Scientist: A lysine on one strand of the target has an antibody backbone, an aspartate and an arginine all gathered around it. The target is a bacterial DUF3850 domain-containing protein, and the binder is an antibody Fv.

The target sequence is: MKTHILKVDKDLFPDLETGVKNFEVRLNDRDFKVHDYLILKEHCRETGKFTGNIARRIVRYILPGGQYGIEPGYVVLGLQ

The starting design is: VH: QVQLQESGPGLVKPSETLSLTCTVSGFEIDGDGLHWVRQAPGKGLEWLGVIHDEDDKKYNTPFTSRLTISVDTSKNQFSLKLSSVTAADTAVYYCARRDEDHSFHWGQGTLVTVSS VL: EIVLTQSPDFQSVTPKEKVTITCRASQSVYRLLHWYQQKPDQSPKLLIKHSKKLLSGIPSRFSGSGSGTDFTLTINSLEAEDAATYYCQQAYSGPTTFGQGTKLEIK

The predicted pose of the binder on its target:
């Protein structure tokens, strides 16, 4: 069980924070596992700075890429 | 603009520890894939390792006993220590950050010579 | 460990010629393969990401193709400034790896 720190672009973070968006699509360069924790930090690509807003989630489901138009090597993380 | 700059001694004696720091400017790091790559004179690129945070590090297999990569987000820096160096460790050392498109943004590189 | 093997190791080329460099992966990396150009005393410069996506500012004479295990970098009409060493990199596995390099020189 690992904790992963991930940046989330500020344009997407509000829907994640409210729970309207409850998934993440990521290159699986971290070997994500079900029950891993995510610390999701809002980040502005234009300024290169964190905003200070954070959401904490648990990986509840992993859809491997290579299907449904999702590139192989990527995963869809279902979050709770 | 995002920039990465390596710093550290250019000359290290055999059996000692090679120590380098990468300073990142133009964006704040935390959770980033932060890499070290080296290139011996006239040779190809050799990946050394990556750190995302202190609990998420991976080292290239030949270096697992000698290599330590660390990150200090408060200084926007990450570092490399390679112990028990020999002449075979003479190389240009690059730091790099994997960007949002999963490609590397490279530093300038710094030559480290291991010599008596 | 995913091994990348480039071919050729070295090629002496004439300006205006078409040059083809290959990269073979020991297992599938899908399309997660990048091509770099490196000139003497410089850091590597990204040319192509994800097998075929040309970065902005890179001349259109460069192109990439392939997926899975077999990849190709093509320079359609070589310019003198293209004399350099070229590397492929797989970005599929957490431990990233590089090909051994292909050096192009002008005749």
């Amino acid at each position: 069980m690992k904790t992963h720190i991930l940046k989330v672009d500020k344009d997407l973070f509000p829907d994640l924070e409210t729970g309207v968006k409850n998934f993440e699509v990521r290159l699986n360069d971290r070997d994500f596992k079900v029950h891993d924790y995510l610390i999701l930090k809002e980040h502005c690509r234009e300024t290169g700075k964190f905003t200070g807003n954070i959401a904490r989630r648990i990986v509840r489901y992993i859809l491997p890429g290579g299907q449904y138009g999702i590139e192989p090597g990527y995963v869809v993380l279902g979050l709770q | 603009q995002v920039q990465l700059q390596e710093s550290g001694p250019g000359l290290v004696k055999p059996s000692e520890t090679l120590s380098l720091t990468c300073t990142v400017s133009g964006f704040e790091i935390d959770g980033d894939g932060l890499h070290w790559v080296r290139q011996a004179p006239g040779k190809g690129l050799e990946w050394l390792g990556v750190i995302h945070d202190e609990d998420d590090k991976k080292y290239n297999t030949p270096f697992t006993s000698r290599l330590t990569i660390s990150v200090d987000t408060s200084k926007n820096q990450f570092s490399l220590k390679l112990s028990s160096v020999t002449a075979a460790d003479t190389a240009v050392y690059y730091c790099a950050r994997r960007d949002e498109d999963h490609s590397f943004h490279w530093g300038q590189g710094t030559l480290v010579t291991v010599s008596s | 460990e995913i091994v990348l093997t480039q071919s050729p190791d070295f090629q002496s080329v004439t300006p205006k010629e078409k040059v083809t460099i290959t990269c073979r992966a020991s297992q599938s990396v899908y399309r997660l393969l990048h091509w770099y150009q490196q000139k003497p005393d410089q850091s590597p410069k990204l040319l192509i990401k994800h097998s075929k996506k040309l970065l902005s500012g890179i001349p259109s004479r460069f192109s990439g193709s392939g997926s899975g295990t077999d990849f190709t970098l093509t320079i359609n009409s070589l310019e003198a400034e293209d004399a350099a060493t070229y590397y492929c990199q797989q970005a599929y596995s957490g431990p990233t790896t590089f090909g051994q390099g292909t050096k192009l020189e002008i005749k």

Colleague: That lysine is K7. Binder residues carry HC or LC for heavy or light chain, and unprefixed residues are the target's. Numbering is sequential along each chain. All structures and binding effects here are computed, not measured, and may be mistaken. Each mutant is compared with the baseline, the best design so far.

Scientist: What happens with the swaps HC D30N and HC D32E in CDR-H1?

Colleague: Predicted binding is far weaker. In the baseline, HC D30 lies against I5 and F50 and forms a salt bridge with K41, while HC D32 pairs with K7. Removing one charge and lengthening the other side chain may disturb both pairings, but the mutant has no reliable pose to check.

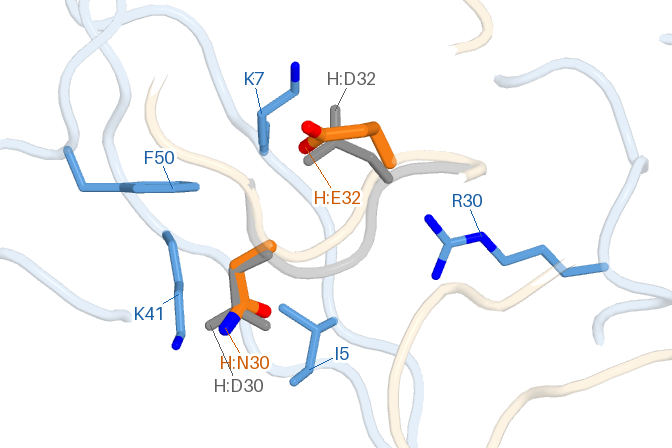
HC D30N and HC D32E are shown near K7 and K41, with old side chains gray, new ones orange and target residues blue. The close-ups each come from a single predicted structure, whose polar contacts are dashed; only those that persist from model to model count as bonds in the text.

Scientist: And HC E28W with HC H102Q?

Colleague: That mutant is much less likely to bind, by the model. HC E28 in CDR-H1 hydrogen-bonds to K7 and G48 through its backbone, rests on K49 and F50, and bonds its side chain to the F50 backbone. HC H102 in CDR-H3 sits against L27 and Y74. The new pose is uncertain, and either swap could be responsible.

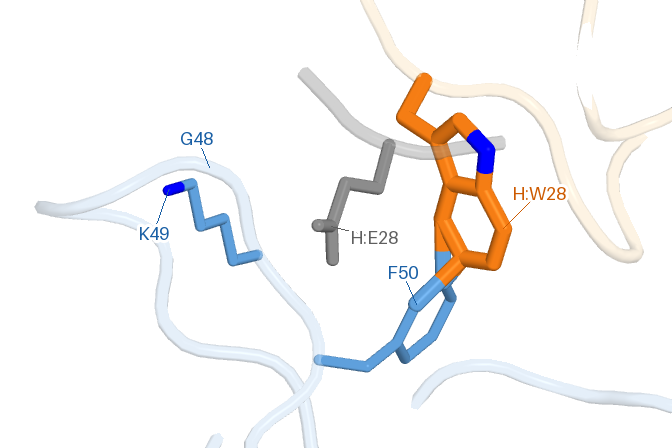
HC E28W is shown beside G48, K49 and F50.

Scientist: How about HC F27S with LC R31K?

Colleague: Predicted affinity holds about level, so the baseline stays. HC F27 leans on G48, whereas serine only grazes K7, H43 and G48. In CDR-L1, the lysine fails to keep the salt bridge from LC R31 to E71. Neither original contact seems essential.

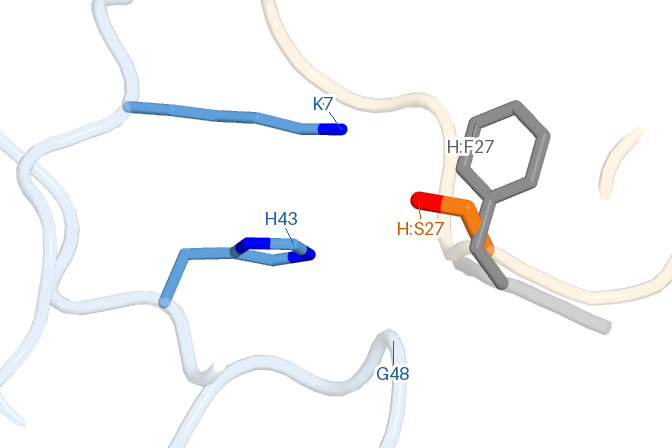
HC F27S is shown with K7, H43 and G48.

Scientist: What do HC E28K and HC H102W do?

Colleague: They underperform badly in silico. One reverses a charge near K7 and K49, and the other puts a larger ring by L27 and Y74. Repulsion and crowding are plausible, though no dependable structure supports either.

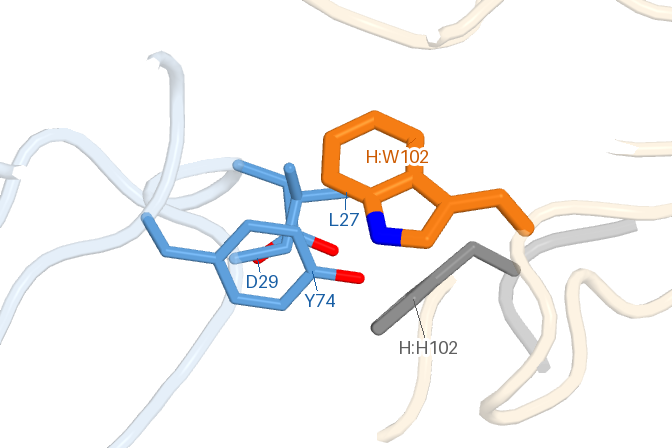
HC H102W is laid onto the baseline pose near L27, D29 and Y74.

Scientist: And HC G31R with HC R97S?

Colleague: Predicted affinity falls sharply, and the binder cannot be placed with confidence. Serine would remove the like-charge encounter between HC R97 and K7. But HC G31 hydrogen-bonds to R30 through its backbone, and an arginine there may crowd or repel that target residue. The two effects cannot be separated.

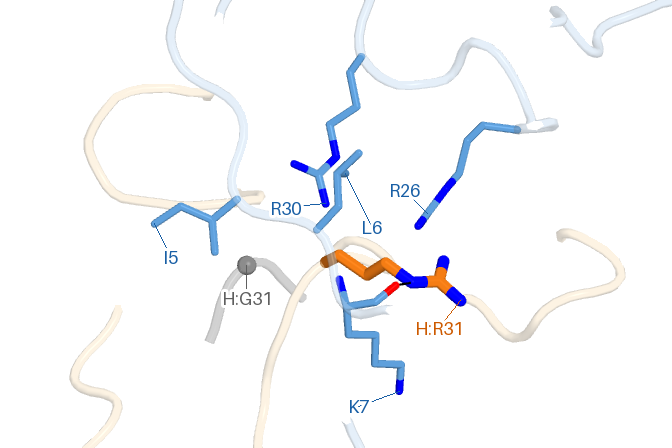
HC G31R is shown among I5, K7, R26 and R30.

Scientist: What about HC D30Y alone?

Colleague: It is computed to be unfavorable. Tyrosine still covers I5 and F50 but gives up the K41 salt bridge. New contacts elsewhere, HC D53 against I5 and HC R98 paired with D29, apparently do not compensate, which suggests that the acid is useful.

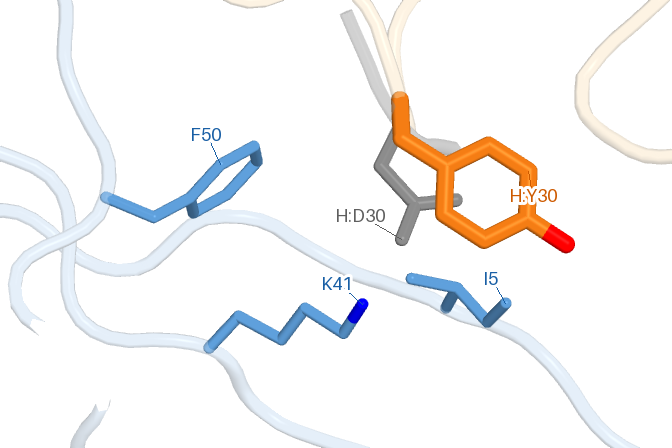
HC D30Y is shown with I5, K41 and F50.

Scientist: And HC D30T together with HC D56N?

Colleague: They roughly tie the baseline in silico and are not kept. Threonine also retains I5 and F50 while losing K41. In CDR-H2, HC D56 only skims K2, H4 and R30, but asparagine hydrogen-bonds to H4 and the T3 backbone. Those bonds may offset the lost salt bridge.

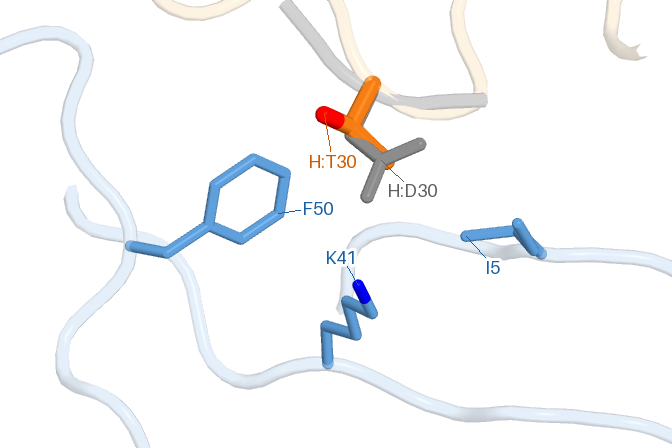
HC D30T is shown beside I5, K41 and F50.

Scientist: What comes of HC E28I with LC R31N?

Colleague: Predicted binding is much weaker. Isoleucine cannot make the glutamate's side-chain bond to the F50 backbone, and asparagine has no charge to pair with E71. Losing the E71 bridge is tolerated in another mutant, so suspicion falls on HC E28I, but the pose is too uncertain to confirm that.

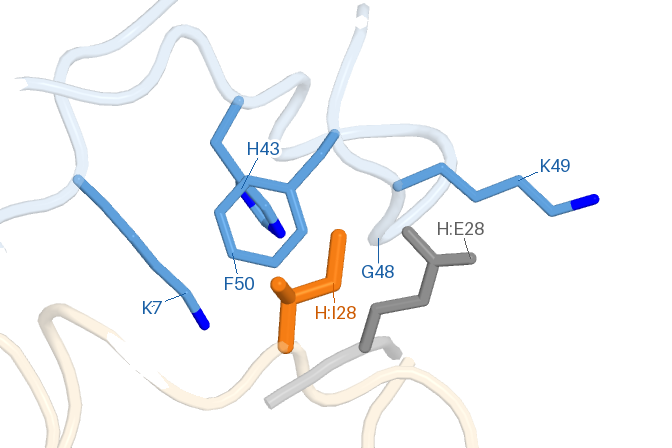
HC E28I is overlaid on the baseline pose near K7, G48, K49 and F50.

Scientist: How do HC H52F and HC E100D fare?

Colleague: Predicted binding is about the same, so neither carries forward. In CDR-H2, phenylalanine loses the histidine's hydrogen bond to R30 but lies against both D29 and R30. The shorter acid in CDR-H3 turns a faint contact with R45 into a salt bridge. The gains and the loss may cancel.

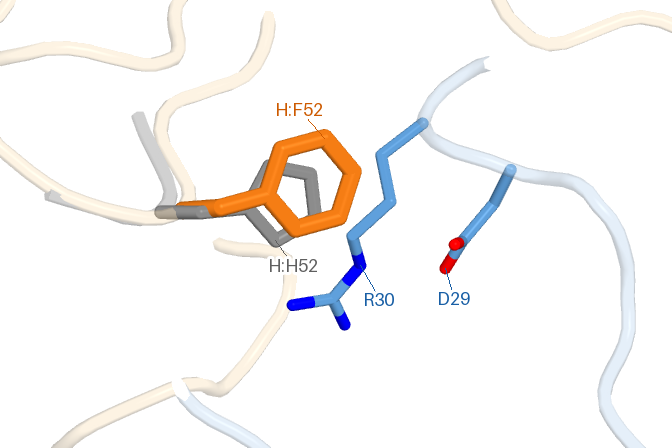
HC H52F is shown with D29 and R30.

Scientist: What about HC D30E alone?

Colleague: Predicted affinity rises, and this mutant becomes the baseline. Glutamate keeps the contacts with I5 and F50 and the K41 salt bridge, and now also rests against K41. Its extra methylene probably gives a closer fit without sacrificing the charge.

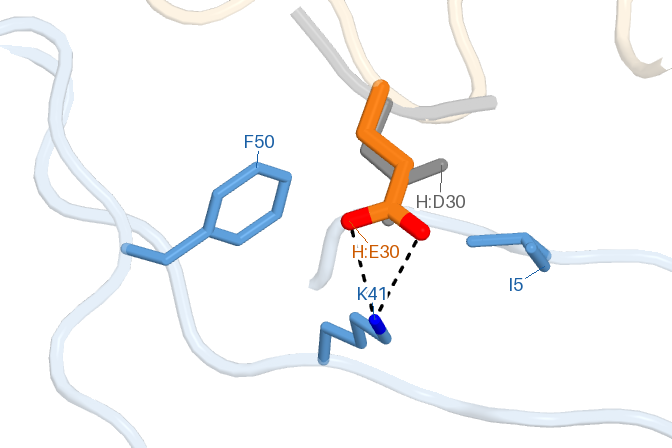
HC D30E is shown among I5, K41 and F50.

Scientist: And HC H52F with HC H102E?

Colleague: The pair outperforms the baseline in silico, and both swaps are kept. In this background HC H52 lies on R30 with no hydrogen bond to lose, and phenylalanine extends the contact to D29. HC E102 stays against L27 and Y74, as the histidine does, and adds a hydrogen bond to Y74. Either swap, or both, could supply the gain.

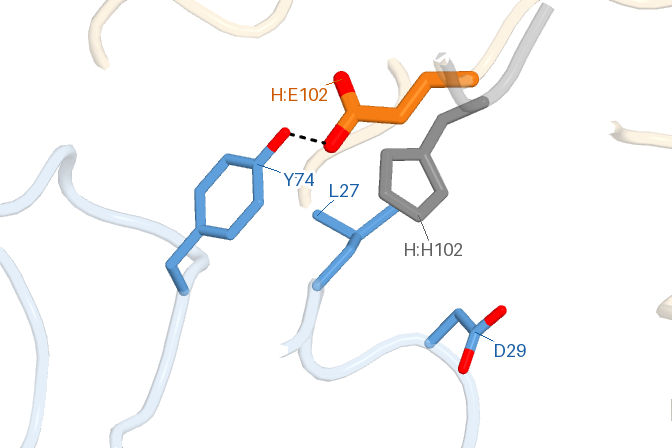
HC H102E is shown near L27, D29 and Y74.

Scientist: What do HC E28F and LC R31Y do?

Colleague: They are computed to be strongly unfavorable. Phenylalanine preserves the backbone bonds to K7 and G48 and still covers K49 and F50, but the side-chain bond to the F50 backbone is gone. Tyrosine reduces the E71 salt bridge to a glancing contact. Every mutant replacing HC E28 fares far worse, which points to that side-chain bond or its charge, although each carries a second swap.

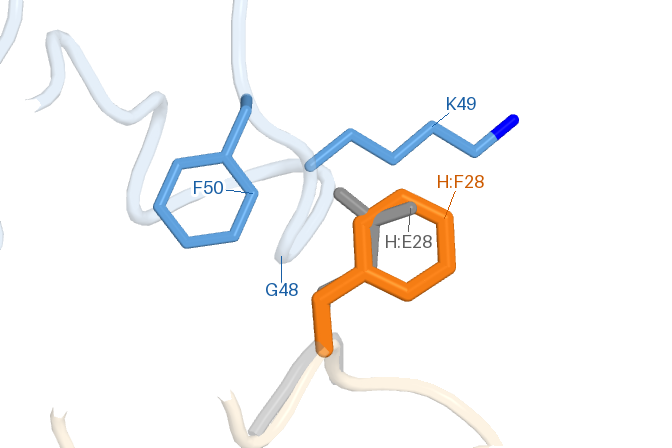
HC E28F is shown beside G48, K49 and F50.

Scientist: How about LC H50N in CDR-L2?

Colleague: It is about as likely to bind, by the model, and is not adopted. Histidine rests on Y74, while asparagine merely brushes E71, and the salt bridge from LC R31 to E71 also disappears. These light-chain contacts appear to contribute little.

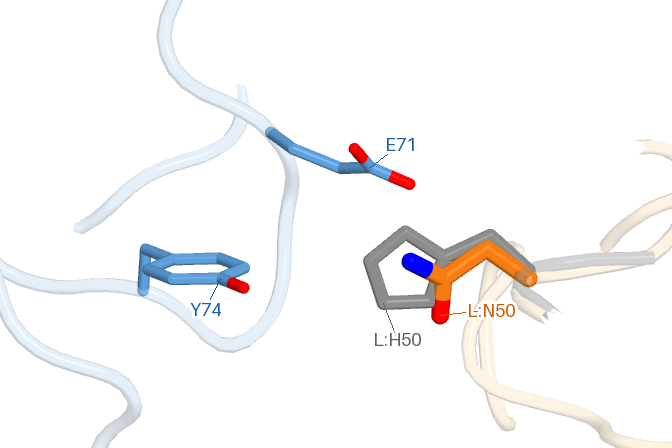
LC H50N is shown with E71 and Y74.

Scientist: And LC L32I in CDR-L1?

Colleague: Predicted affinity is essentially unchanged, so leucine stays. It sits against G73, whereas isoleucine only just reaches P72 and G73. Elsewhere, HC D32 settles against K7. The position seems to accept either hydrophobic shape.

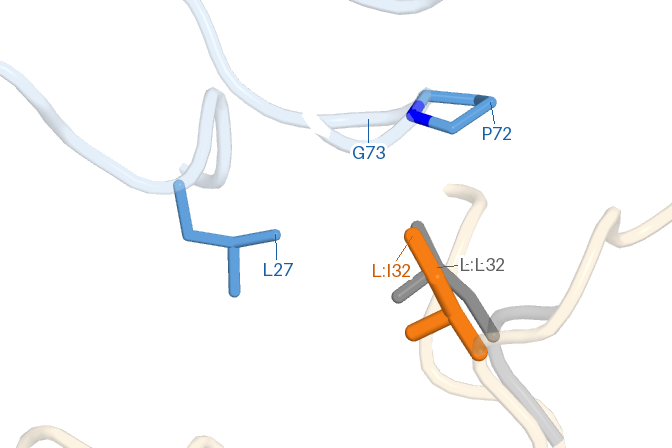
LC L32I is shown near L27, P72 and G73.

Scientist: What happens with HC E30H and HC G31L?

Colleague: Predicted affinity falls steeply, with no trustworthy pose. Histidine removes the acid that pairs with K41, and leucine adds bulk where the glycine backbone bonds to R30. Both mutants that replace HC G31 do poorly, suggesting little room there, but neither isolates that swap.

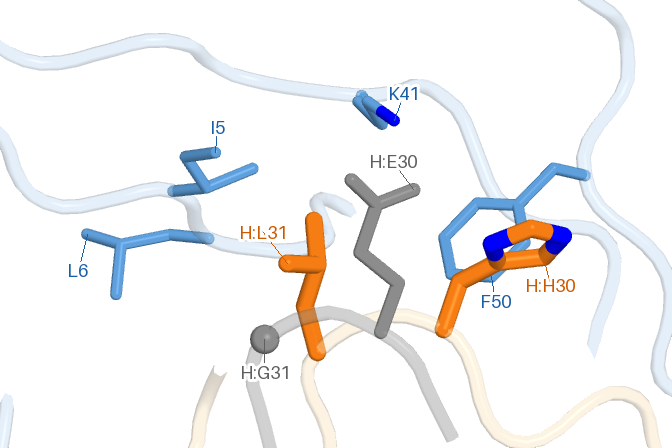
HC G31L and HC E30H are shown with I5, L6, K41 and F50.

Scientist: How do HC G33P and HC D53N fare?

Colleague: Predicted binding is stronger, and both join the baseline. HC G33 in CDR-H1 has no lasting target contact, and proline only lightly meets D29 and R30. In CDR-H2, asparagine turns the aspartate's faint contact with T3 into a hydrogen bond to its backbone. Elsewhere, HC D32 closes against K7, and HC R98 gains a salt bridge with D29 while approaching the like-charged R30. Proline may stiffen the loop, and the amide supplies a donor that aspartate lacks, but their shares are unknown.

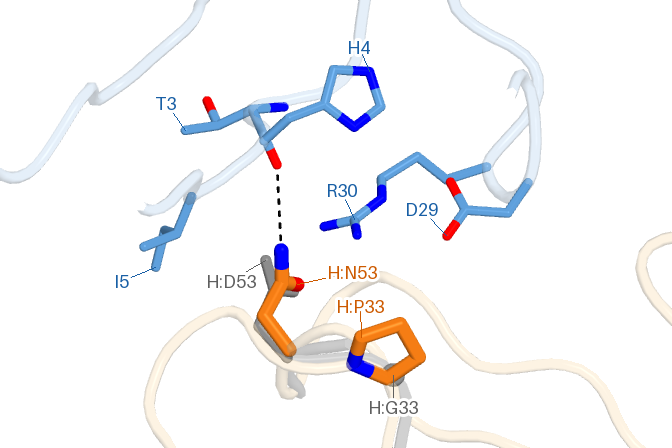
HC D53N and HC G33P are shown with T3, H4, I5, D29 and R30.

Scientist: Which design is best overall?

Colleague: The one carrying HC D30E, HC G33P, HC H52F, HC D53N and HC H102E, with the light chain unchanged. It far outperforms the start in silico, and its interface is predicted with confidence.

Its sequence is: VH: QVQLQESGPGLVKPSETLSLTCTVSGFEIEGDPLHWVRQAPGKGLEWLGVIFNEDDKKYNTPFTSRLTISVDTSKNQFSLKLSSVTAADTAVYYCARRDEDESFHWGQGTLVTVSS VL: EIVLTQSPDFQSVTPKEKVTITCRASQSVYRLLHWYQQKPDQSPKLLIKHSKKLLSGIPSRFSGSGSGTDFTLTINSLEAEDAATYYCQQAYSGPTTFGQGTKLEIK

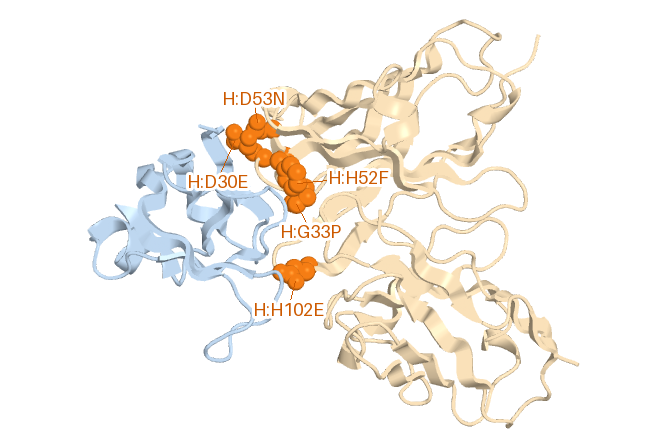
The whole final complex is shown with the target pale blue, the binder pale orange and the side chains that differ from the start as orange spheres.

Scientist: So what does this target want from a binder?

Colleague: The predictions favor an acidic CDR-H1 facing the target's lysines: HC E28 bonding to the F50 backbone, HC E30 reaching K41 across I5 and F50, and HC D32 paired with K7, with HC G31 left small. They also favor an aromatic HC F52 against D29 and R30 together with an acceptor for Y74 in HC E102, and a rigid HC P33 together with a donor for the T3 backbone in HC N53. Each of those gains is seen only as a pair. The light-chain contacts around E71 to Y74 look more forgiving. The predictions argue against replacing HC E28, adding bulk at HC G31, or dropping the K41 salt bridge without compensation, though the first two cautions rest on double swaps.